The binder covers a patch of strands and neighbouring loops on a bacterial CENP-V/GFA domain-containing protein, where hydrophobic side chains mix with polar and charged ones. It is a nanobody of 113 residues, with three binding loops, CDR1 to CDR3, on a supporting framework. All structures and binding effects here are computed, not measured.

Target sequence: MLTPGRCQCGNISFILEWLPDPIAIPARACSCSFCATHAGVWTSCPSGKLQVRIRNPAQVRKHSFATETAQFHVCEGCGDVPLVTSQIEGQTFAVVNTHALQGIAPALLKHQSTSFDGESAEARMARRRQHWIAEVLISEDPL

Starting binder: DVQLVESGGGLVQPGGSLRLSCAASESSIANEWMAWYRQGPGEQRELVAVILGGDIPRYADSVKGRFTISRDNAKNMVYLLMSNLRPEDTAVYYCNRLFEEPWGQGTQVTVSS

Predicted structure:
Amino acid sequence: MLTPGRCQCGNISFILEWLPDPIAIPARACSCSFCATHAGVWTSCPSGKLQVRIRNPAQVRKHSFATETAQFHVCEGCGDVPLVTSQIEGQTFAVVNTHALQGIAPALLKHQSTSFDGESAEARMARRRQHWIAEVLISEDPL
Amino acid sequence: DVQLVESGGGLVQPGGSLRLSCAASESSIANEWMAWYRQGPGEQRELVAVILGGDIPRYADSVKGRFTISRDNAKNMVYLLMSNLRPEDTAVYYCNRLFEEPWGQGTQVTVSS
């Protein structure tokens, strides 16, 4: 299944290829203050492929917490956060915001609340290797 | 504003082949994410194929292995080569930039014996 997505203004856009086709799409609401403020509800497909295009990289702010284990890609033009990336042993892993997805039947979304408080850095990276999108390519248009 | 004109549709028997063309006249499609969509009778428009930067193709599962998207930047053209056509491929096919409106008239593909 191909699922296009974008921020509201289109500066950050992507195609997610699901492998396998999902029966249910996890919609994981993060309870942290940043995700609560930006309505962060995340999904992924470990064997999927994510292609991202950024039209104006100067309008993308990469926000990270003090641990710097993940980067939230914030579009400065519209305020949306379409994806989060994590670098694990030189490989980019990602999740996408379900609010950025287009053409998804609401019945496919299985909403969940999650907290990973107290998780070690090693446990967090292992979980991301297992659950996040592992094939990610980000292409930026020239300035 | 880009005007995109689809052509190459027609009536074909099951197992047949067609090549659809999409001509852009007003601006370059180079480096744009270009897509083919289709809409069957009484159905919603669906994404069939996309060609990304670097001419990287992605396909809906229903057409993977049977359809090939390509482009010719010098001619400002996008193509959809459709092989091993099935009755369920019957639709109006539309070409556009991903996420863009408005839609052209499309080109009708009918697969029937």
């Amino acid at each position: 299944m191909l699922t296009p997505g974008r921020c509201q203004c289109g500066n950050i856009s992507f195609i997610l290829e699901w492998l396998p086709d999902p029966i249910a799409i996890p919609a994981r609401a993060c309870s942290c203050s940043f995700c609560a403020t930006h309505a962060g509800v995340w999904t992924s497909c470990p064997s999927g492929k994510l292609q991202v295009r950024i039209r104006n990289p100067a309008q993308v702010r990469k926000h990270s917490f003090a641990t710097e284990t993940a980067q939230f890609h914030v579009c400065e033009g519209c305020g949306d956060v379409p994806l989060v990336t994590s670098q694990i042993e030189g490989q980019t892993f990602a999740v996408v915001n379900t609010h950025a997805l287009q053409g998804i039947a609401p019945a496919l979304l299985k909403h969940q609340s999650t907290s990973f408080d107290g998780e070690s850095a090693e446990a967090r990276m292992a979980r991301r290797r297992q659950h996040w999108i592992a094939e990610v390519l980000i292409s930026e248009d020239p300035l | 504003d880009v005007q995109l004109v689809e052509s190459g549709g027609g009536l074909v028997q099951p197992g047949g082949s067609l090549r659809l063309s999409c001509a852009a006249s007003e601006s370059s499609i180079a480096n744009e994410w270009m897509a083919w969509y289709r809409q069957g009778p009484g159905e919603q428009r669906e994404l069939v194929a996309v060609i990304l930067g670097g001419d990287i193709p992605r396909y809906a599962d229903s057409v993977k292995g049977r359809f090939t998207i390509s482009r010719d930047n010098a001619k400002n053209m996008v193509y959809l080569l459709m092989s091993n056509l099935r009755p369920e491929d019957t639709a109006v096919y539309y070409c556009n930039r991903l996420f863009e409106e408005p839609w052209g008239q499309g080109t009708q593909v009918t697969v029937s014996s």

Numbering runs sequentially along each chain rather than by an antibody scheme. Target residues are labelled as such, and all others are the binder's. Each round is compared with the working design, the best binder so far.

## Round 1: positions 32, 52 and 58

Compared with the starting binder, do Glu32Asp, Leu52Met and Arg58Lys improve binding? No, predicted binding declines sharply.

In CDR1, Glu32 forms salt bridges with target Arg53 and Arg55. In CDR2, Leu52 rests against target Gln51, while Arg58 lies against target Leu2 and pairs with target Glu17. The substitutions preserve charge, so reach and shape may matter, but the variant cannot be placed reliably enough to tell.

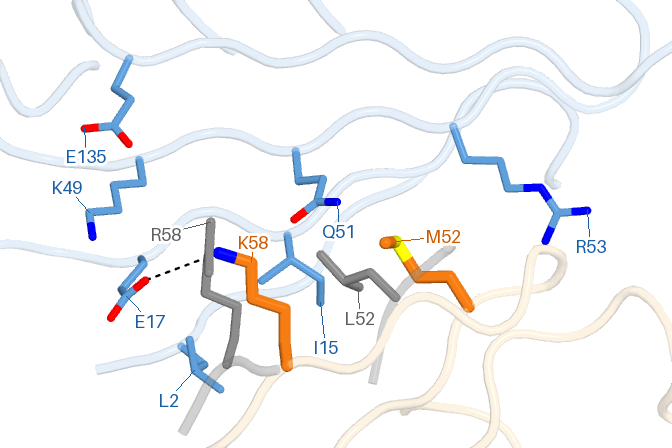
Arg58Lys and Leu52Met with target Leu2, Glu17 and Gln51, showing old side chains in gray, new ones in orange and target residues in blue. Dashes in these pictures mark polar contacts in a single prediction; the text goes by what most predictions agree on, which may be fewer bonds.

## Round 2: positions 50, 59 and 99

Could Val50Phe, Tyr59Met and Phe99Asp cost the binder some of its grip? Yes, the modelled grip loosens greatly.

In CDR2, Val50 meets target Ile15 and Tyr59 grazes target Leu2. Phe99, in CDR3, covers target Pro4, Gly5, Arg6, Ser13 and Gln102. The new contacts are uncertain, but burying aspartate there could be costly, as could extra bulk at position 50.

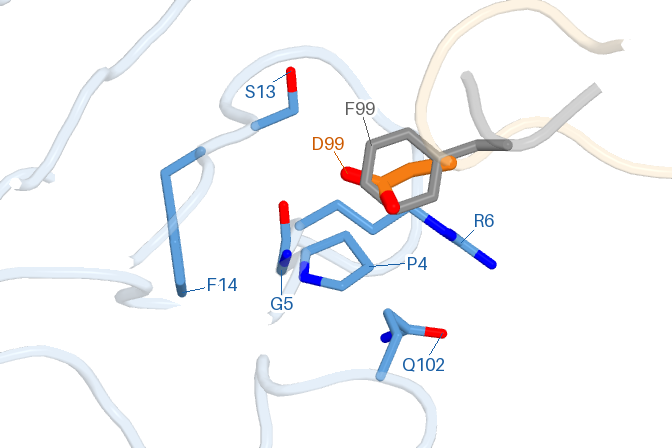
Phe99Asp with target Pro4, Arg6 and Gln102.

## Round 3: positions 32, 58 and 59

Would you expect Glu32Trp, Arg58Tyr and Tyr59Arg to loosen the binder's hold? Yes, the predicted hold is far looser.

No dependable complex emerges. Neutral aromatics cannot reproduce the salt bridges of Glu32 and Arg58, which plausibly matters more than the faint contact of Tyr59.

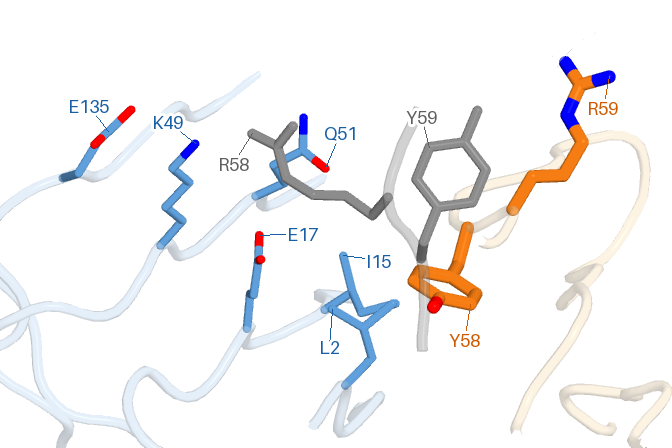
Arg58Tyr and Tyr59Arg with target Leu2, Glu17 and Lys49.

## Round 4: positions 31 and 99

Do Asn31Arg and Phe99Met make the binder stickier? Yes, it is predicted to be stickier.

Asn31, in CDR1, only brushes target Arg53, whereas the longer, positive arginine forms a salt bridge with target Asp141. Flexible, hydrophobic Met99 keeps the phenylalanine's contacts except target Ser13. Leu52 also takes over from Leu98 against target Ile15. The new bridge may help, though neither substitution is tested alone. Both enter the working design.

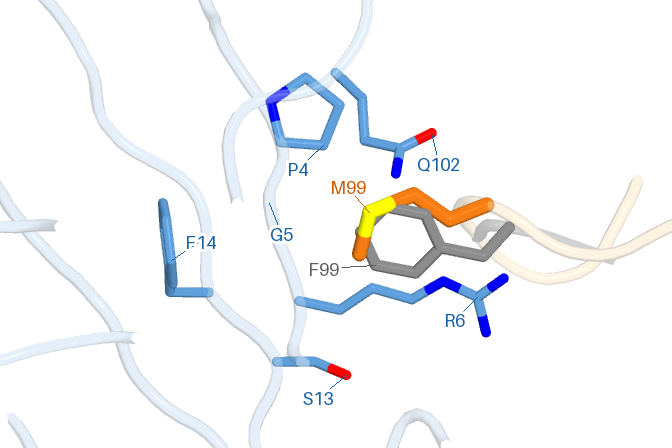
Phe99Met with target Pro4, Arg6, Ser13 and Gln102.

## Round 5: positions 31 and 33

Are Arg31Ile and Trp33Phe likely to strengthen binding? No, they are expected to weaken it greatly.

Ile31 trades the bridge to target Asp141 for a backbone hydrogen bond with target Arg53. Phe33, in CDR1, meets the same residues as tryptophan: target Phe14, Ile15, Gln51, Val52 and Arg53. The lost charge and smaller ring may both contribute.

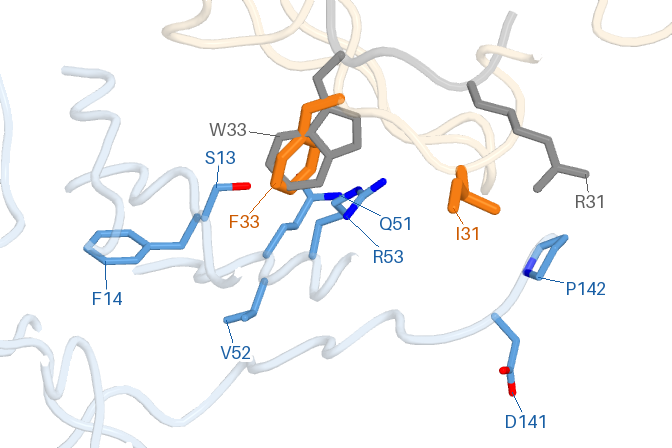
Trp33Phe and Arg31Ile with target Gln51, Arg53 and Asp141.

## Round 6: positions 32, 33 and 99

Should you prioritize a binder with Glu32Leu, Trp33Tyr and Met99Glu? No, deprioritize it, as computed binding falls steeply.

Leucine cannot keep Glu32's bridge to target Arg55, tyrosine shrinks the ring at position 33, and glutamate brings charge where methionine meets target Pro4. Any of these could hurt, and the variant's placement is unresolved.

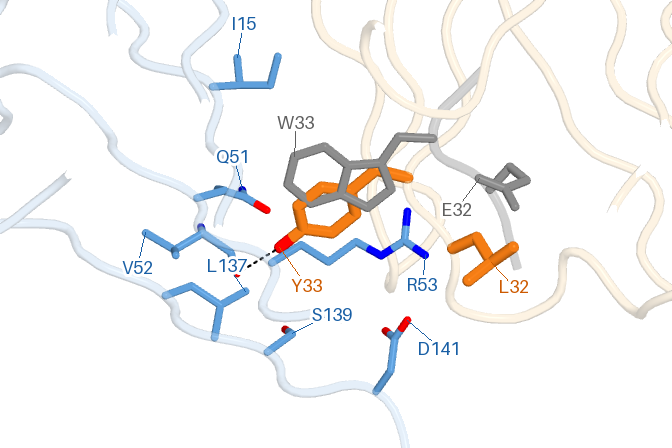
Trp33Tyr and Glu32Leu with target Ile15, Gln51 and Arg53.

## Round 7: positions 33, 56 and 99

Against the working design, do Trp33Phe, Ile56Thr and Met99Val improve binding? No, predicted binding declines.

Phe33 retains only target Val52 and Arg53, and Thr56, in CDR2, loses a light touch on target Gln51. Val99 gives up target Gly5 but adds a backbone hydrogen bond to target Arg6. Reduced packing probably outweighs the gains.

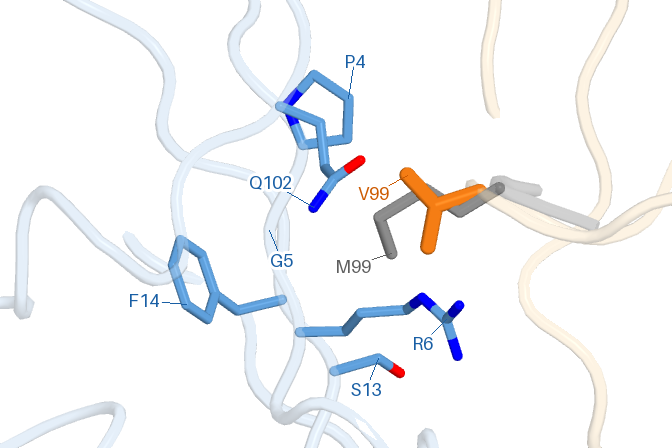
Met99Val with target Pro4, Gly5 and Arg6.

## Round 8: positions 58 and 98

Could Arg58Thr and Leu98Phe cost the binder some grip? Yes, the computed grip loosens severely.

Thr58 keeps arginine's contact with target Leu2 and hydrogen bond to target Gln51, but loses the bridge to target Glu17, which now lies near the binder's negative Asp61. Phe98, in CDR3, extends beyond target Pro4 to target Phe14 and Ile15, while Trp33, Leu47 and Leu52 lose contacts there. Both repulsion and crowding are plausible.

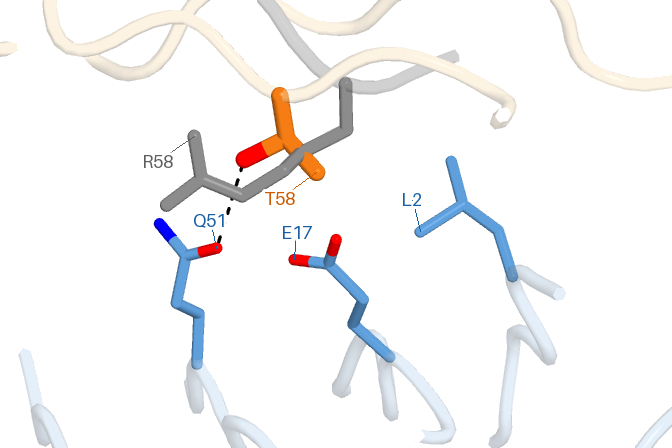
Arg58Thr with target Leu2, Glu17 and Gln51.

## Round 9: positions 31, 32 and 56

Would you expect Arg31Lys, Glu32Thr and Ile56Val to loosen the hold? Yes, the modelled hold is much weaker.

Lys31, though positive, scarcely reaches target Asp141. Thr32 loses the bridge to target Arg55, and Val56 makes no lasting contact. Losing the CDR1 salt bridges is the likeliest explanation.

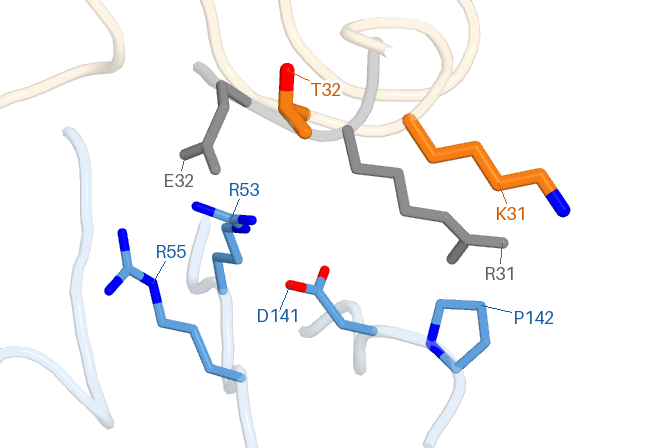
Arg31Lys and Glu32Thr with target Arg53, Arg55 and Asp141.

## Round 10: positions 31, 32 and 99

Do Arg31Met, Glu32Ser and Met99Phe make the binder stickier? No, it is predicted to be far less sticky.

Phe99 regains target Ser13, but the bridges to target Asp141 and Arg55 disappear. Instead, Met31 makes a backbone hydrogen bond with target Arg53, which Ser32 merely skims. These contacts seem a poor replacement for paired charges.

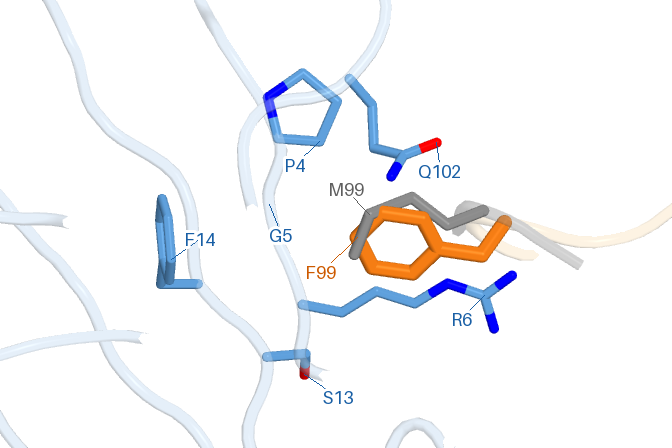
Met99Phe with target Pro4, Ser13 and Gln102.

## Round 11: positions 32, 33 and 99

Are Glu32Lys, Trp33Phe and Met99Phe likely to strengthen binding? No, the prediction is much weaker binding.

No trustworthy arrangement shows how the phenylalanines fit. Lys32, however, puts a positive charge where glutamate pairs with target Arg55, probably turning attraction into repulsion.

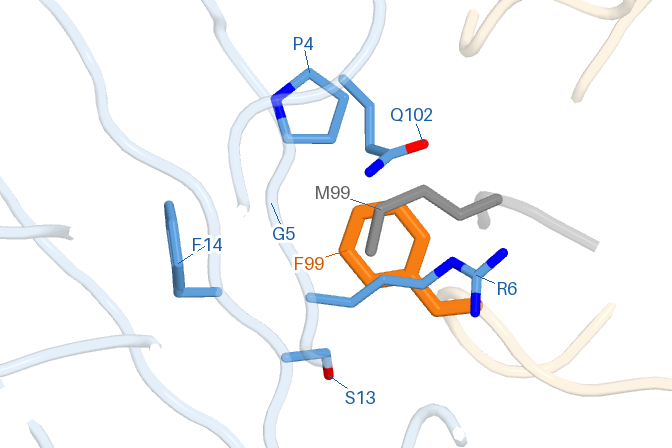
Met99Phe with target Pro4, Arg6 and Gln102.

## Round 12: positions 32 and 33

Do Glu32Tyr and Trp33Phe deserve priority when choosing binders to make? No, expected binding drops a long way.

This pair removes the acid facing target Arg55 and narrows the ring lying across the target's strands. Either could be responsible, and the new contacts cannot be established.

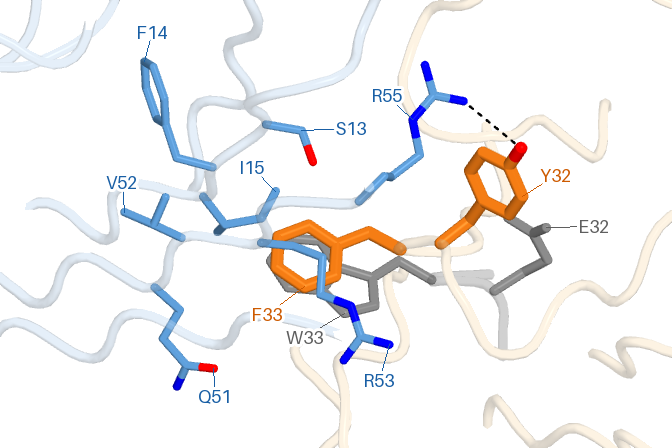
Trp33Phe and Glu32Tyr with target Ile15, Arg53 and Arg55.

## Round 13: positions 31 and 53

Does the version with Arg31Met and Gly53Leu bind better than the working design? No, computed binding declines.

Met31 again exchanges the bridge to target Asp141 for a backbone hydrogen bond with target Arg53. In CDR2, where glycine makes no steady contact, Leu53 only grazes target Arg53 and Asp141. Even a new bridge between Glu100 and target Arg6 apparently fails to compensate.

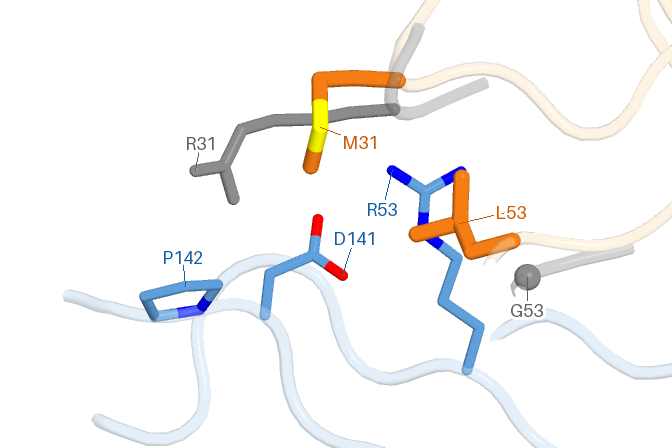
Arg31Met and Gly53Leu with target Arg53, Asp141 and Pro142.

## Round 14: positions 31, 59 and 100

Could Arg31Lys, Tyr59Lys and Glu100Ile cost some grip? Yes, the predicted grip loosens.

Lys31 loses the bridge to target Asp141, and Lys59, like tyrosine, hardly meets target Leu2. In CDR3, Ile100 swaps a glancing contact with target Arg6 for packing against target Arg55. Framework Lys64 also parts from target Glu17, so lost salt bridges may explain the decline.

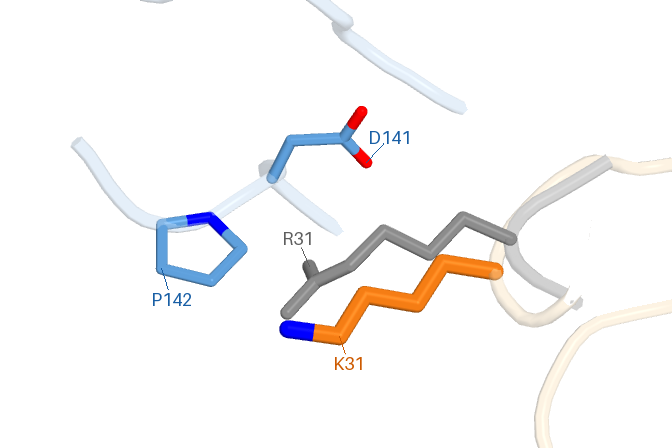
Arg31Lys with target Asp141 and Pro142.

## Round 15: positions 33, 58 and 99

Would you expect Trp33Glu, Arg58Met and Met99Thr to loosen the hold? Yes, the modelled hold loosens.

Glu33 surrenders most of tryptophan's packing and pairs with target Arg53 and Arg55, while Glu32 loses its own bridge. Met58 lies against target Leu2, Ile15 and Gln51 but cannot pair with target Glu17, and Thr99 loses target Gly5. Keeping an acid against the target's arginines may limit the damage.

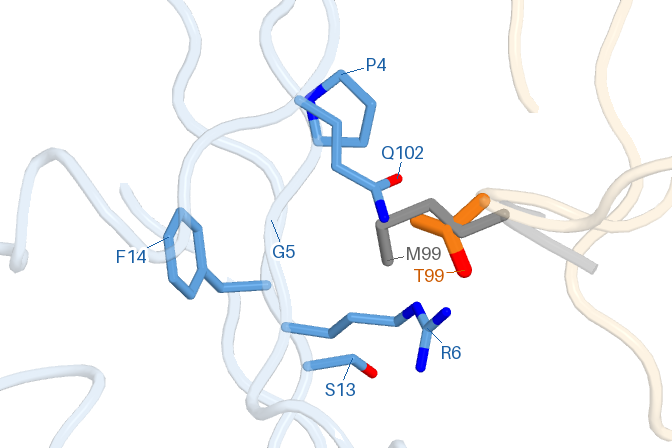
Met99Thr with target Pro4, Gly5 and Arg6.

## Round 16: positions 32 and 52

Do Glu32Gln and Leu52Ile make the binder stickier? No, it is computed to be much less sticky.

Glutamine resembles glutamate without the charge, and the salt bridge to target Arg55 becomes a hydrogen bond. Ile52 keeps target Gln51 but loses target Ile15. This suggests that the charge matters, although Ile52 may share the blame.

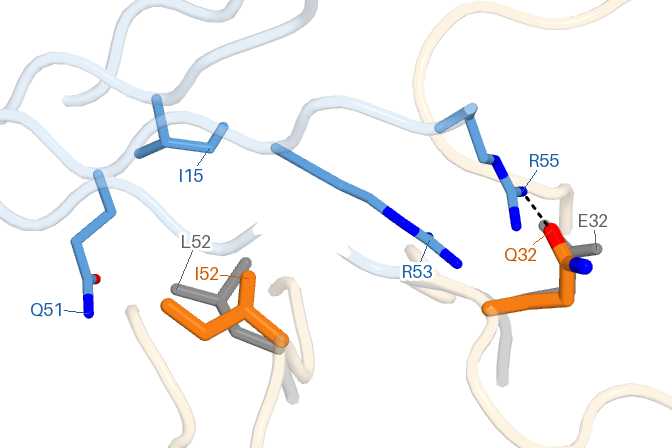
Glu32Gln and Leu52Ile with target Ile15, Gln51 and Arg55.

## Round 17: positions 52, 59 and 100

Are Leu52Phe, Tyr59Trp and Glu100Pro likely to strengthen binding? Yes, stronger binding is predicted.

Phe52 offers a broader surface to leucine's partners, target Ile15 and Gln51, while Trp59 still only brushes target Leu2. Pro100 turns a faint contact with target Arg6 into packing against target Arg6 and Cys9, and may stiffen CDR3. Framework Tyr37 gains target Pro4, although Trp33 loses target Phe14 and Ile15. Better overall packing is plausible, but no single substitution can be credited. All three are carried forward.

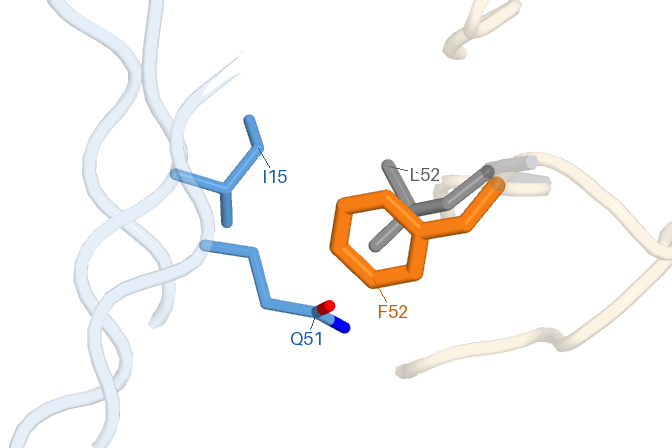
Leu52Phe with target Ile15 and Gln51.

## The resulting design

The best design overall comes from round 17 and carries Asn31Arg, Leu52Phe, Tyr59Trp, Phe99Met and Glu100Pro. It is predicted to bind far better than the start, through a confidently modelled interface.

Final binder: DVQLVESGGGLVQPGGSLRLSCAASESSIAREWMAWYRQGPGEQRELVAVIFGGDIPRWADSVKGRFTISRDNAKNMVYLLMSNLRPEDTAVYYCNRLMPEPWGQGTQVTVSS

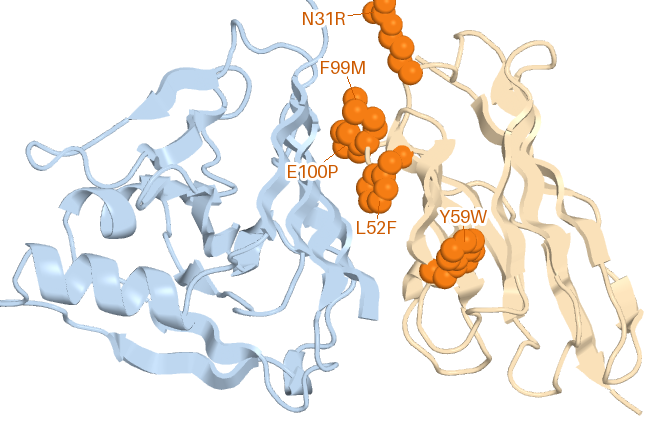
The whole final complex, with the target pale blue, the binder pale orange and side chains that differ from the start as orange spheres.

## What this target wants

The predictions favor hydrophobic packing supported by matched charges. Glutamate at position 32 pairs with target Arg53 and Arg55, arginine at 58 pairs with target Glu17, and tryptophan at 33 covers target Gln51 to Arg53. Every variant replacing one of these fares worse, and always far worse when Glu32 goes, although each includes other substitutions.

Around them, the models favor nonpolar side chains: Phe52 and Leu98 on target Ile15, framework Tyr37 and Leu47 on target Pro4, and Pro100 on target Arg6 and Cys9. Arg31 and Met99 are favored too, but their roles are less settled. In the final model, Met99 lies against target Gly10 and Arg55, and Arg31's bridge to target Asp141 is not among the contacts.

The predictions argue against shortening, neutralizing or reversing the acid at binder position 32, shrinking the ring at 33, replacing the arginines at 31 and 58, even with lysine, or putting an acid at 99.